User: My target is a DUF1569 domain-containing protein from Chitinophagaceae. Where does my 63-residue minibinder sit on it?

Target: MQNLFQPESATGIVMRIARLKPAAKALWGKMNAAQMLAHCKAPLEVALGDRILKHSFIGWLFGKLAKKKMLKEPPFQHNLPTDGSFVVKDERVFSDEQEQLFTLIKRFAEADPQTIAARVHPFFGKMTIDEWGILQWKHLDHHLRQFGV

Starting binder: SYEEMLRLARAYLRVRMGEDAEEAFRFFLRFAEEYYRRHGKEGSRDPADLREAMAEFIVGLWQ

The two are predicted to dock like this:
Amino acid sequence: MQNLFQPESATGIVMRIARLKPAAKALWGKMNAAQMLAHCKAPLEVALGDRILKHSFIGWLFGKLAKKKMLKEPPFQHNLPTDGSFVVKDERVFSDEQEQLFTLIKRFAEADPQTIAARVHPFFGKMTIDEWGILQWKHLDHHLRQFGV
Amino acid sequence: SYEEMLRLARAYLRVRMGEDAEEAFRFFLRFAEEYYRRHGKEGSRDPADLREAMAEFIVGLWQ
């Protein structure tokens, strides 16, 4: 299982983002490439503490089970609704979003993993260092696959 | 009960989806039927099966 805290995994993701063309078409969903790059910033911002999502005590009913399912192979399912705070509908500038995403990935890879893991995930609850790294990799991988890279 | 689990799933989507919550809940109901078919649970009224489907749906909300 790939883990975004691992240098080889992070380098692989960065290289895939670098291959993405501004005019690339999504294989599923409604986002264009620039919007997808903007969308991919949100989970990294949550991990780094830059973005705060609501917690729900109802979430304890589902959170551990959802985490177990998230850690499974295969990759995430396609065409499901996303959290409203992650929706990107406005126009985005591809080069700006790409640079910003590269910066966030570097910040994540260079962060103290224990600081990240001290945060309680708003959907999945408490997660280990490895679980955080796996989640971030899977999310990026999912959207890169969405665009053929 | 199954109905109680449905109400909890709906309430959770209100937290996550805001104004889109009812649309997401209708989407979830279709998703759950498909999930049941894939796992040999078609027609289930077991709240545990609904909890499983909802947990899978929540993974998708992170996308």

Advisor: It covers a hydrophobic patch around target F62, the charged K69 and D83, and a pocket lined by P43, F123 and H139. All structures and effects here are computed, with no experimental confirmation. Each step edits the binder's parent sequence, meaning the best design so far, and only improvements carry forward.

User: Is R16N/F31L/A55P harmful or helpful?

Advisor: R16, in helix 1, pairs with target D83 and hydrogen-bonds to K54's backbone. F31, in helix 2, touches target L80, and A55, in helix 3, meets target L65, A66 and K69. The edits are predicted to be very harmful. No reliable pose emerges; proline may disrupt the helix.

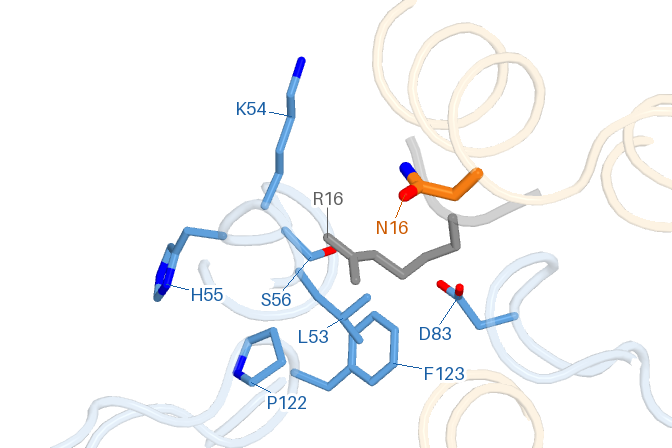
R16N near target K54, D83 and F123, with the old side chain gray, the new one orange and target residues blue. Here and below, any dashes link polar atoms that lie close in one sampled model; some don't hold up in repeat predictions, and the text doesn't count them.

User: Which direction does affinity move with R16H/F27E?

Advisor: R16 bridges to target D83, while F27 rests on target L80 and P81. Predicted affinity moves downward. H16 keeps only target F123 and E27 only P81, suggesting costs in both polar bonding and packing.

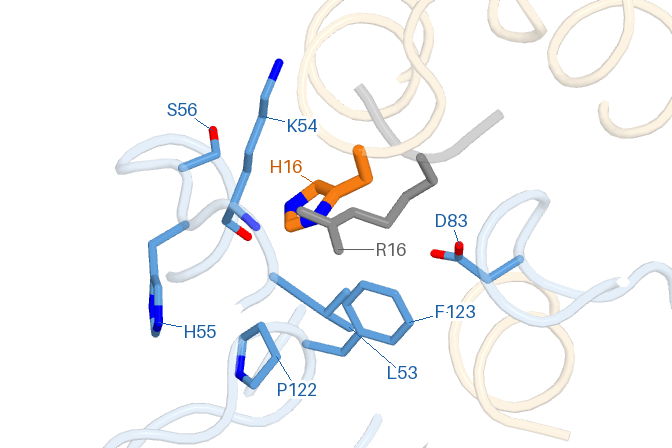
R16H beside target K54, D83 and F123.

User: Is binding lost with Y35Q/R38Y/A55T?

Advisor: Y35 hydrogen-bonds to target K69, R38 grazes Q77, and A55 faces A66. Yes, predicted binding declines sharply. Q35 and Y38 make no steady contact. T55 adds target F62, but its branched side chain may crowd a tight spot.

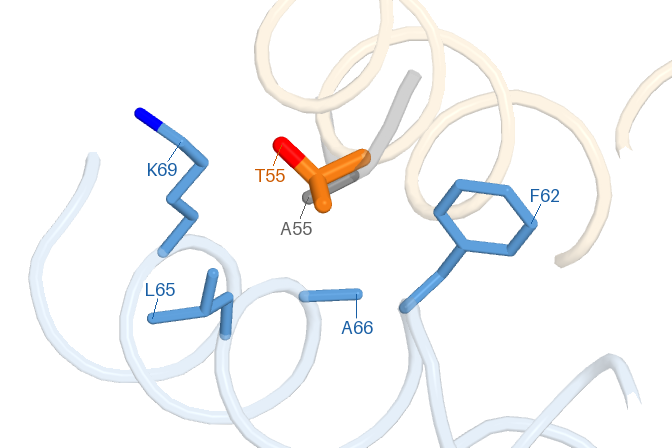
A55T among target F62, L65, A66 and K69.

User: Can you tell me whether L61Y/W62F improves or worsens binding?

Advisor: Binder L61 lies against target P81 and F123, and W62 fills the pocket. It worsens predicted binding greatly. Y61 keeps its contacts, but the new phenylalanine misses target V46, F86, F123 and F124, probably underfilling the pocket.

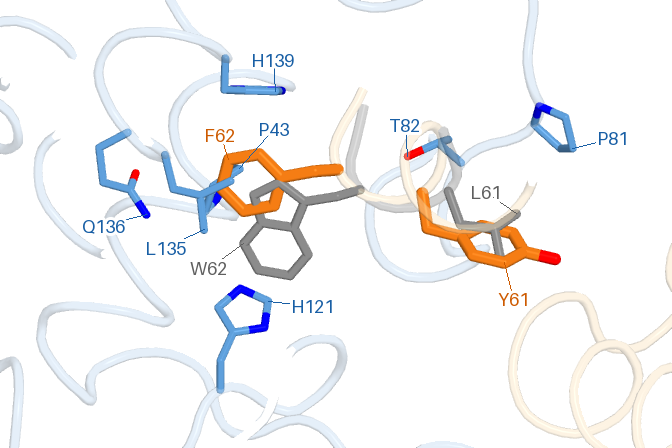
L61Y/W62F with target P43, P81, H121 and L135.

User: Assume V15L/R51L/E56R were introduced. Is binding predicted to drop?

Advisor: V15 touches target S56, R51 bonds to target L61's backbone, and E56 pairs with target K69. Yes, it's predicted to drop steeply. L15 adds target K54, but L51 loses the backbone bond. R56 reaches target E73 while placing positive charge beside K69, a likely repulsion.

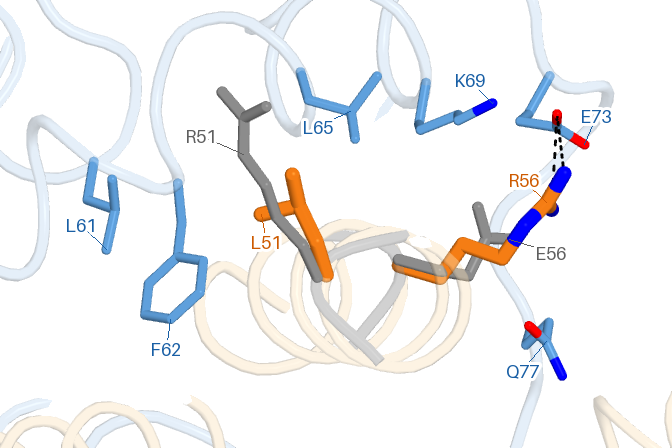
R51L/E56R near target L61, K69 and E73.

User: Thinking about R16H/L61V for the binder. Worth it?

Advisor: Both original residues contact target D83 and F123. Probably not; binding is predicted to fall a long way. V61 preserves its backbone bonds, whereas histidine again gives up arginine's polar network, plausibly part of the cost.

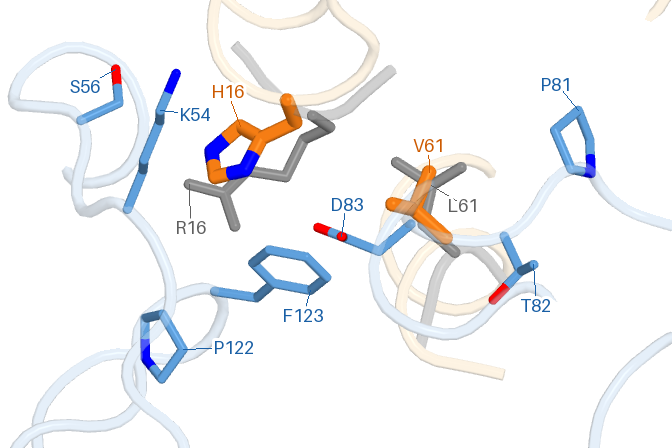
R16H/L61V around target P81, D83 and F123.

User: Is A11W/R16E harmful or helpful?

Advisor: A11 brushes target I58, and R16 complements the acidic target D83. Very harmful, by the prediction. The binder's placement becomes uncertain; glutamate could repel D83, and tryptophan may not fit.

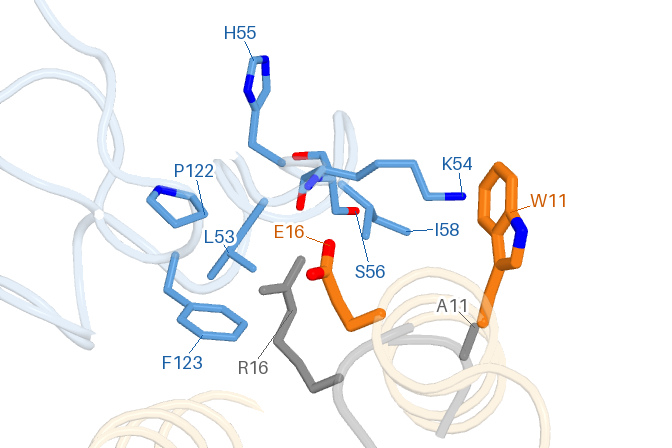
A11W/R16E near target K54, I58 and F123.

User: Which way does affinity move with R16L/F27Y/A55E?

Advisor: R16 bonds to target D83, F27 covers L80 and P81, and A55 nestles against A66. Modelled affinity moves far downward. There is no dependable pose to inspect, but leucine cannot form a salt bridge, and glutamate may be too large for alanine's space.

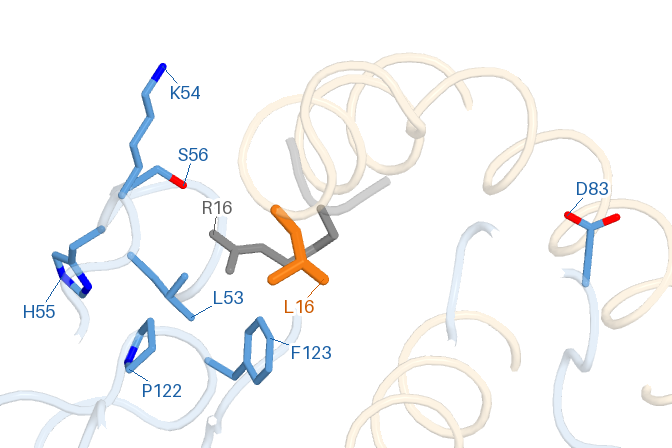
R16L beside target K54, D83 and F123.

User: Is binding lost with V15Y/L61F?

Advisor: V15 meets target S56, and binder L61 meets target P81 and F123. No, predicted binding is roughly preserved. Y15 adds a bond to target H55's backbone, while F61 loses target P81, so gains and losses may cancel. The parent sequence remains the starting design.

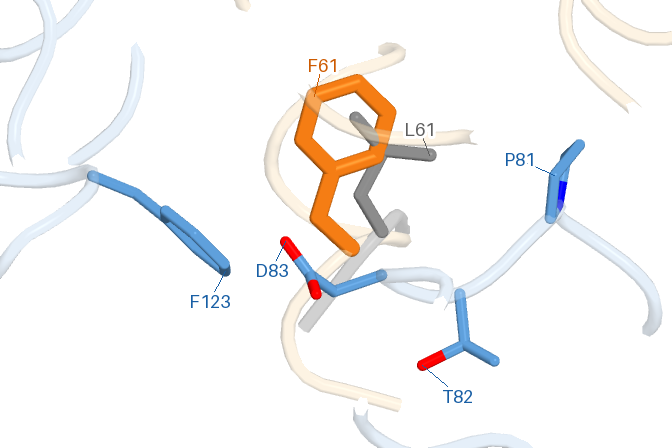
L61F with target P81, T82, D83 and F123.

User: Does R16K/G60I improve or worsen binding?

Advisor: R16 pairs with target D83, and G60 skims the target's L80 to T82 loop. It worsens predicted binding considerably. K16 bonds to the backbones of target K54 and P122 but misses D83, so charge alone may not suffice. I60 touches target L80, and its bulk could also contribute.

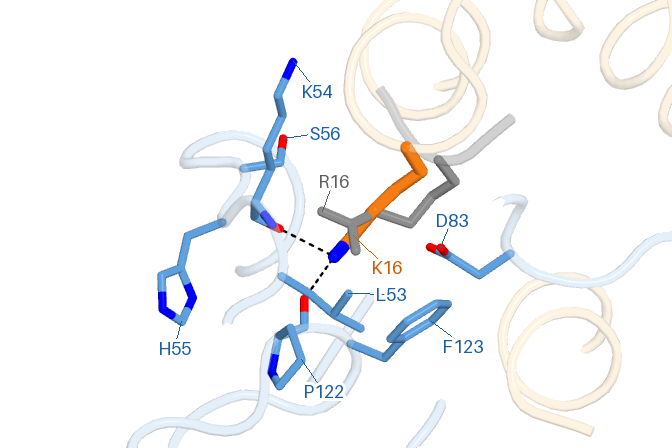
R16K near target K54, D83 and P122.

User: Assume A55L/Q63H were introduced. Is binding predicted to drop?

Advisor: A55 sits against target A66, and the terminal Q63 bonds through its backbone to target H39, T82 and H143. Yes, a large drop is predicted. No trustworthy pose results. Crowding at binder position 55 is plausible, though neither edit is tested alone.

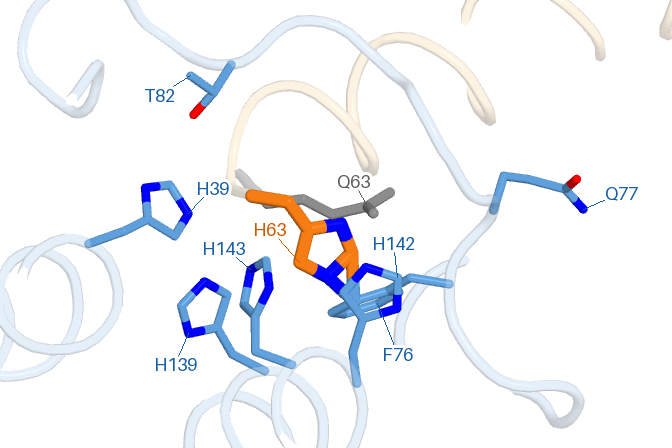
Q63H among target H39, F76, H142 and H143.

User: Thinking about V15Y/E56L/G60K. Worth it?

Advisor: V15 touches target S56, E56 bonds to target K69 and Q77, and G60 lies near target L80. Probably not; binding is predicted to fall heavily. Y15 again bonds to target H55, and K60 meets target P75, F76 and L80. L56 loses glutamate's polar bonds. Since V15Y is tolerated alongside L61F, the other two edits are likelier causes.

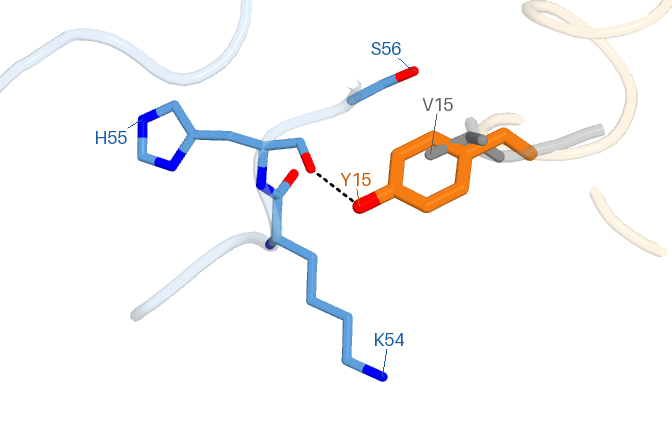
V15Y beside target K54, H55 and S56.

User: Is L8M/E56K/V59L harmful or helpful?

Advisor: L8 touches target I58 and L61, E56 pairs with target K69, and V59 contacts target A66, K69, M70 and F76. Harmful, the prediction suggests. M8 loses target I58, and L59 trades target F76 for F124. K56 pairs with target E73, which may not replace the K69 bridge.

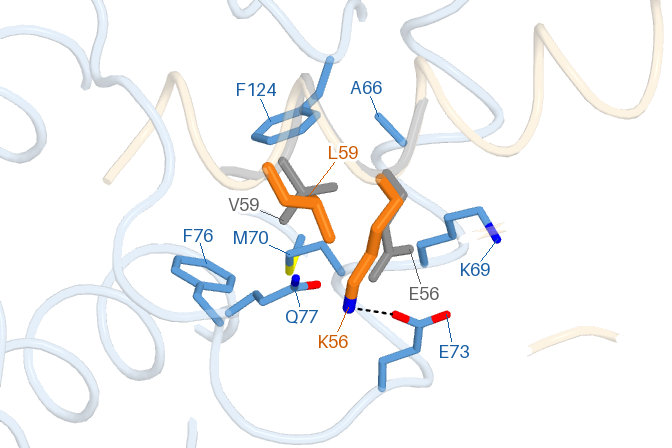
E56K/V59L near target K69, E73, F76 and F124.

User: Which direction does affinity move with E52W/I58R/L61V?

Advisor: E52 pairs with target K69, binder I58 lies among target F62, A66 and F123, and binder L61 also touches F123. Expected affinity moves sharply downward. The pose is unresolved; burying arginine in a hydrophobic patch is one likely problem.

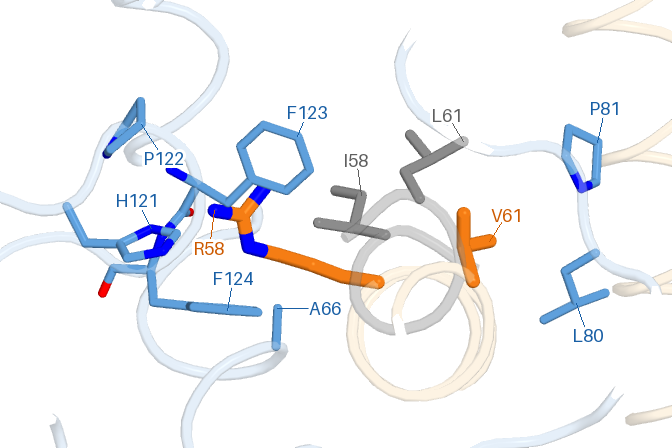
I58R/L61V laid onto the parent sequence's pose, near target A66, P81 and F123.

User: Is binding lost with A9V/Y12I/Y35H?

Advisor: A9 grazes target F62, Y12 spans target S56, I58, G59 and F62, and Y35 bonds to target K69. No, a gain is predicted, and this becomes the parent sequence. V9 still only grazes F62, I12 keeps target I58 and F62, and H35 has no steady partner. Binder R16, I58 and W62 gain packing while M5 and L8 lose some. A smaller residue 12 may let the helices settle differently, but the contacts don't clearly explain the gain.

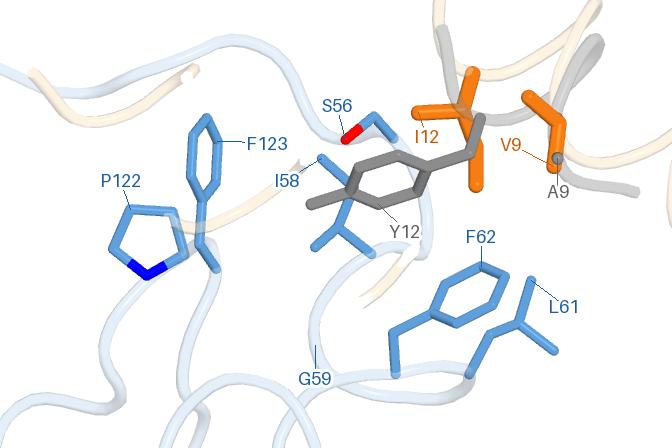
A9V/Y12I beside target S56, I58 and F62.

User: Can you tell me whether M54V/Q63V improves or worsens binding?

Advisor: M54 rests on target F62, while Q63 touches target F76 and hydrogen-bonds to Q77 and H142. It improves predicted binding, so both edits join the parent sequence. V54 keeps target F62. V63 gives up those hydrogen bonds but retains its backbone bonds and adds packing against target H139. A compact nonpolar end may suit this site, although either edit could be responsible.

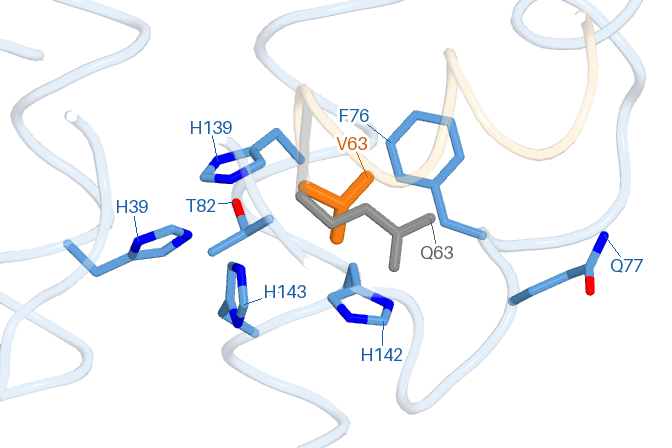
Q63V among target F76, H139 and H142.

User: Assume R16Y/R51K/V63T were introduced. Is binding predicted to drop?

Advisor: R16 now bonds to target K54, S56 and D83, R51 to target L61's backbone, and V63 leans on target F76, H139 and H142. Yes, it's predicted to drop greatly, and the parent sequence stands. No convincing pose forms; losing the R16 network is again a plausible contributor.

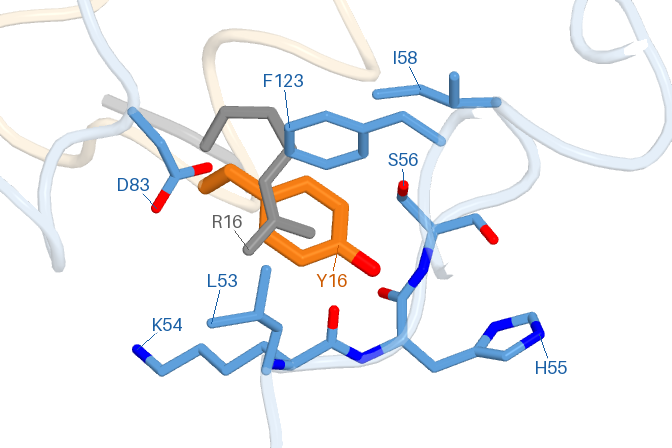
R16Y laid onto the parent sequence's pose, near target K54, S56 and D83.

User: Which design is best overall?

Advisor: The one carrying A9V/Y12I/Y35H/M54V/Q63V, which has a confidently modelled interface and is predicted to bind better than the start.

Final binder: SYEEMLRLVRAILRVRMGEDAEEAFRFFLRFAEEHYRRHGKEGSRDPADLREAVAEFIVGLWV

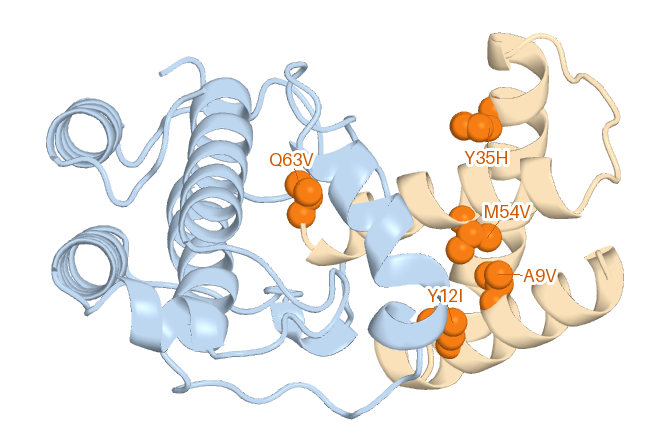
The final complex, with the target pale blue, the binder pale orange and side chains that differ from the start as orange spheres.

User: What does this target want from a binder?

Advisor: The predictions favor a hydrophobic face on binder helix 3: a small A55 against target A66, nonpolar I58, V59 and L61, and a large W62 filling the pocket. Around it, they favor binder R16 reaching target D83 and K54, R51 bonding to the target backbone, and acidic E52 and E56 beside target K69. Compact nonpolar residues appear to suit binder positions 12, 54 and 63.

Because the edits come in groups, each preference is an inference. The predictions argue against replacing binder R16, even with lysine, enlarging A55 or G60, shrinking W62, charging I58, or removing the negative charge at position 56.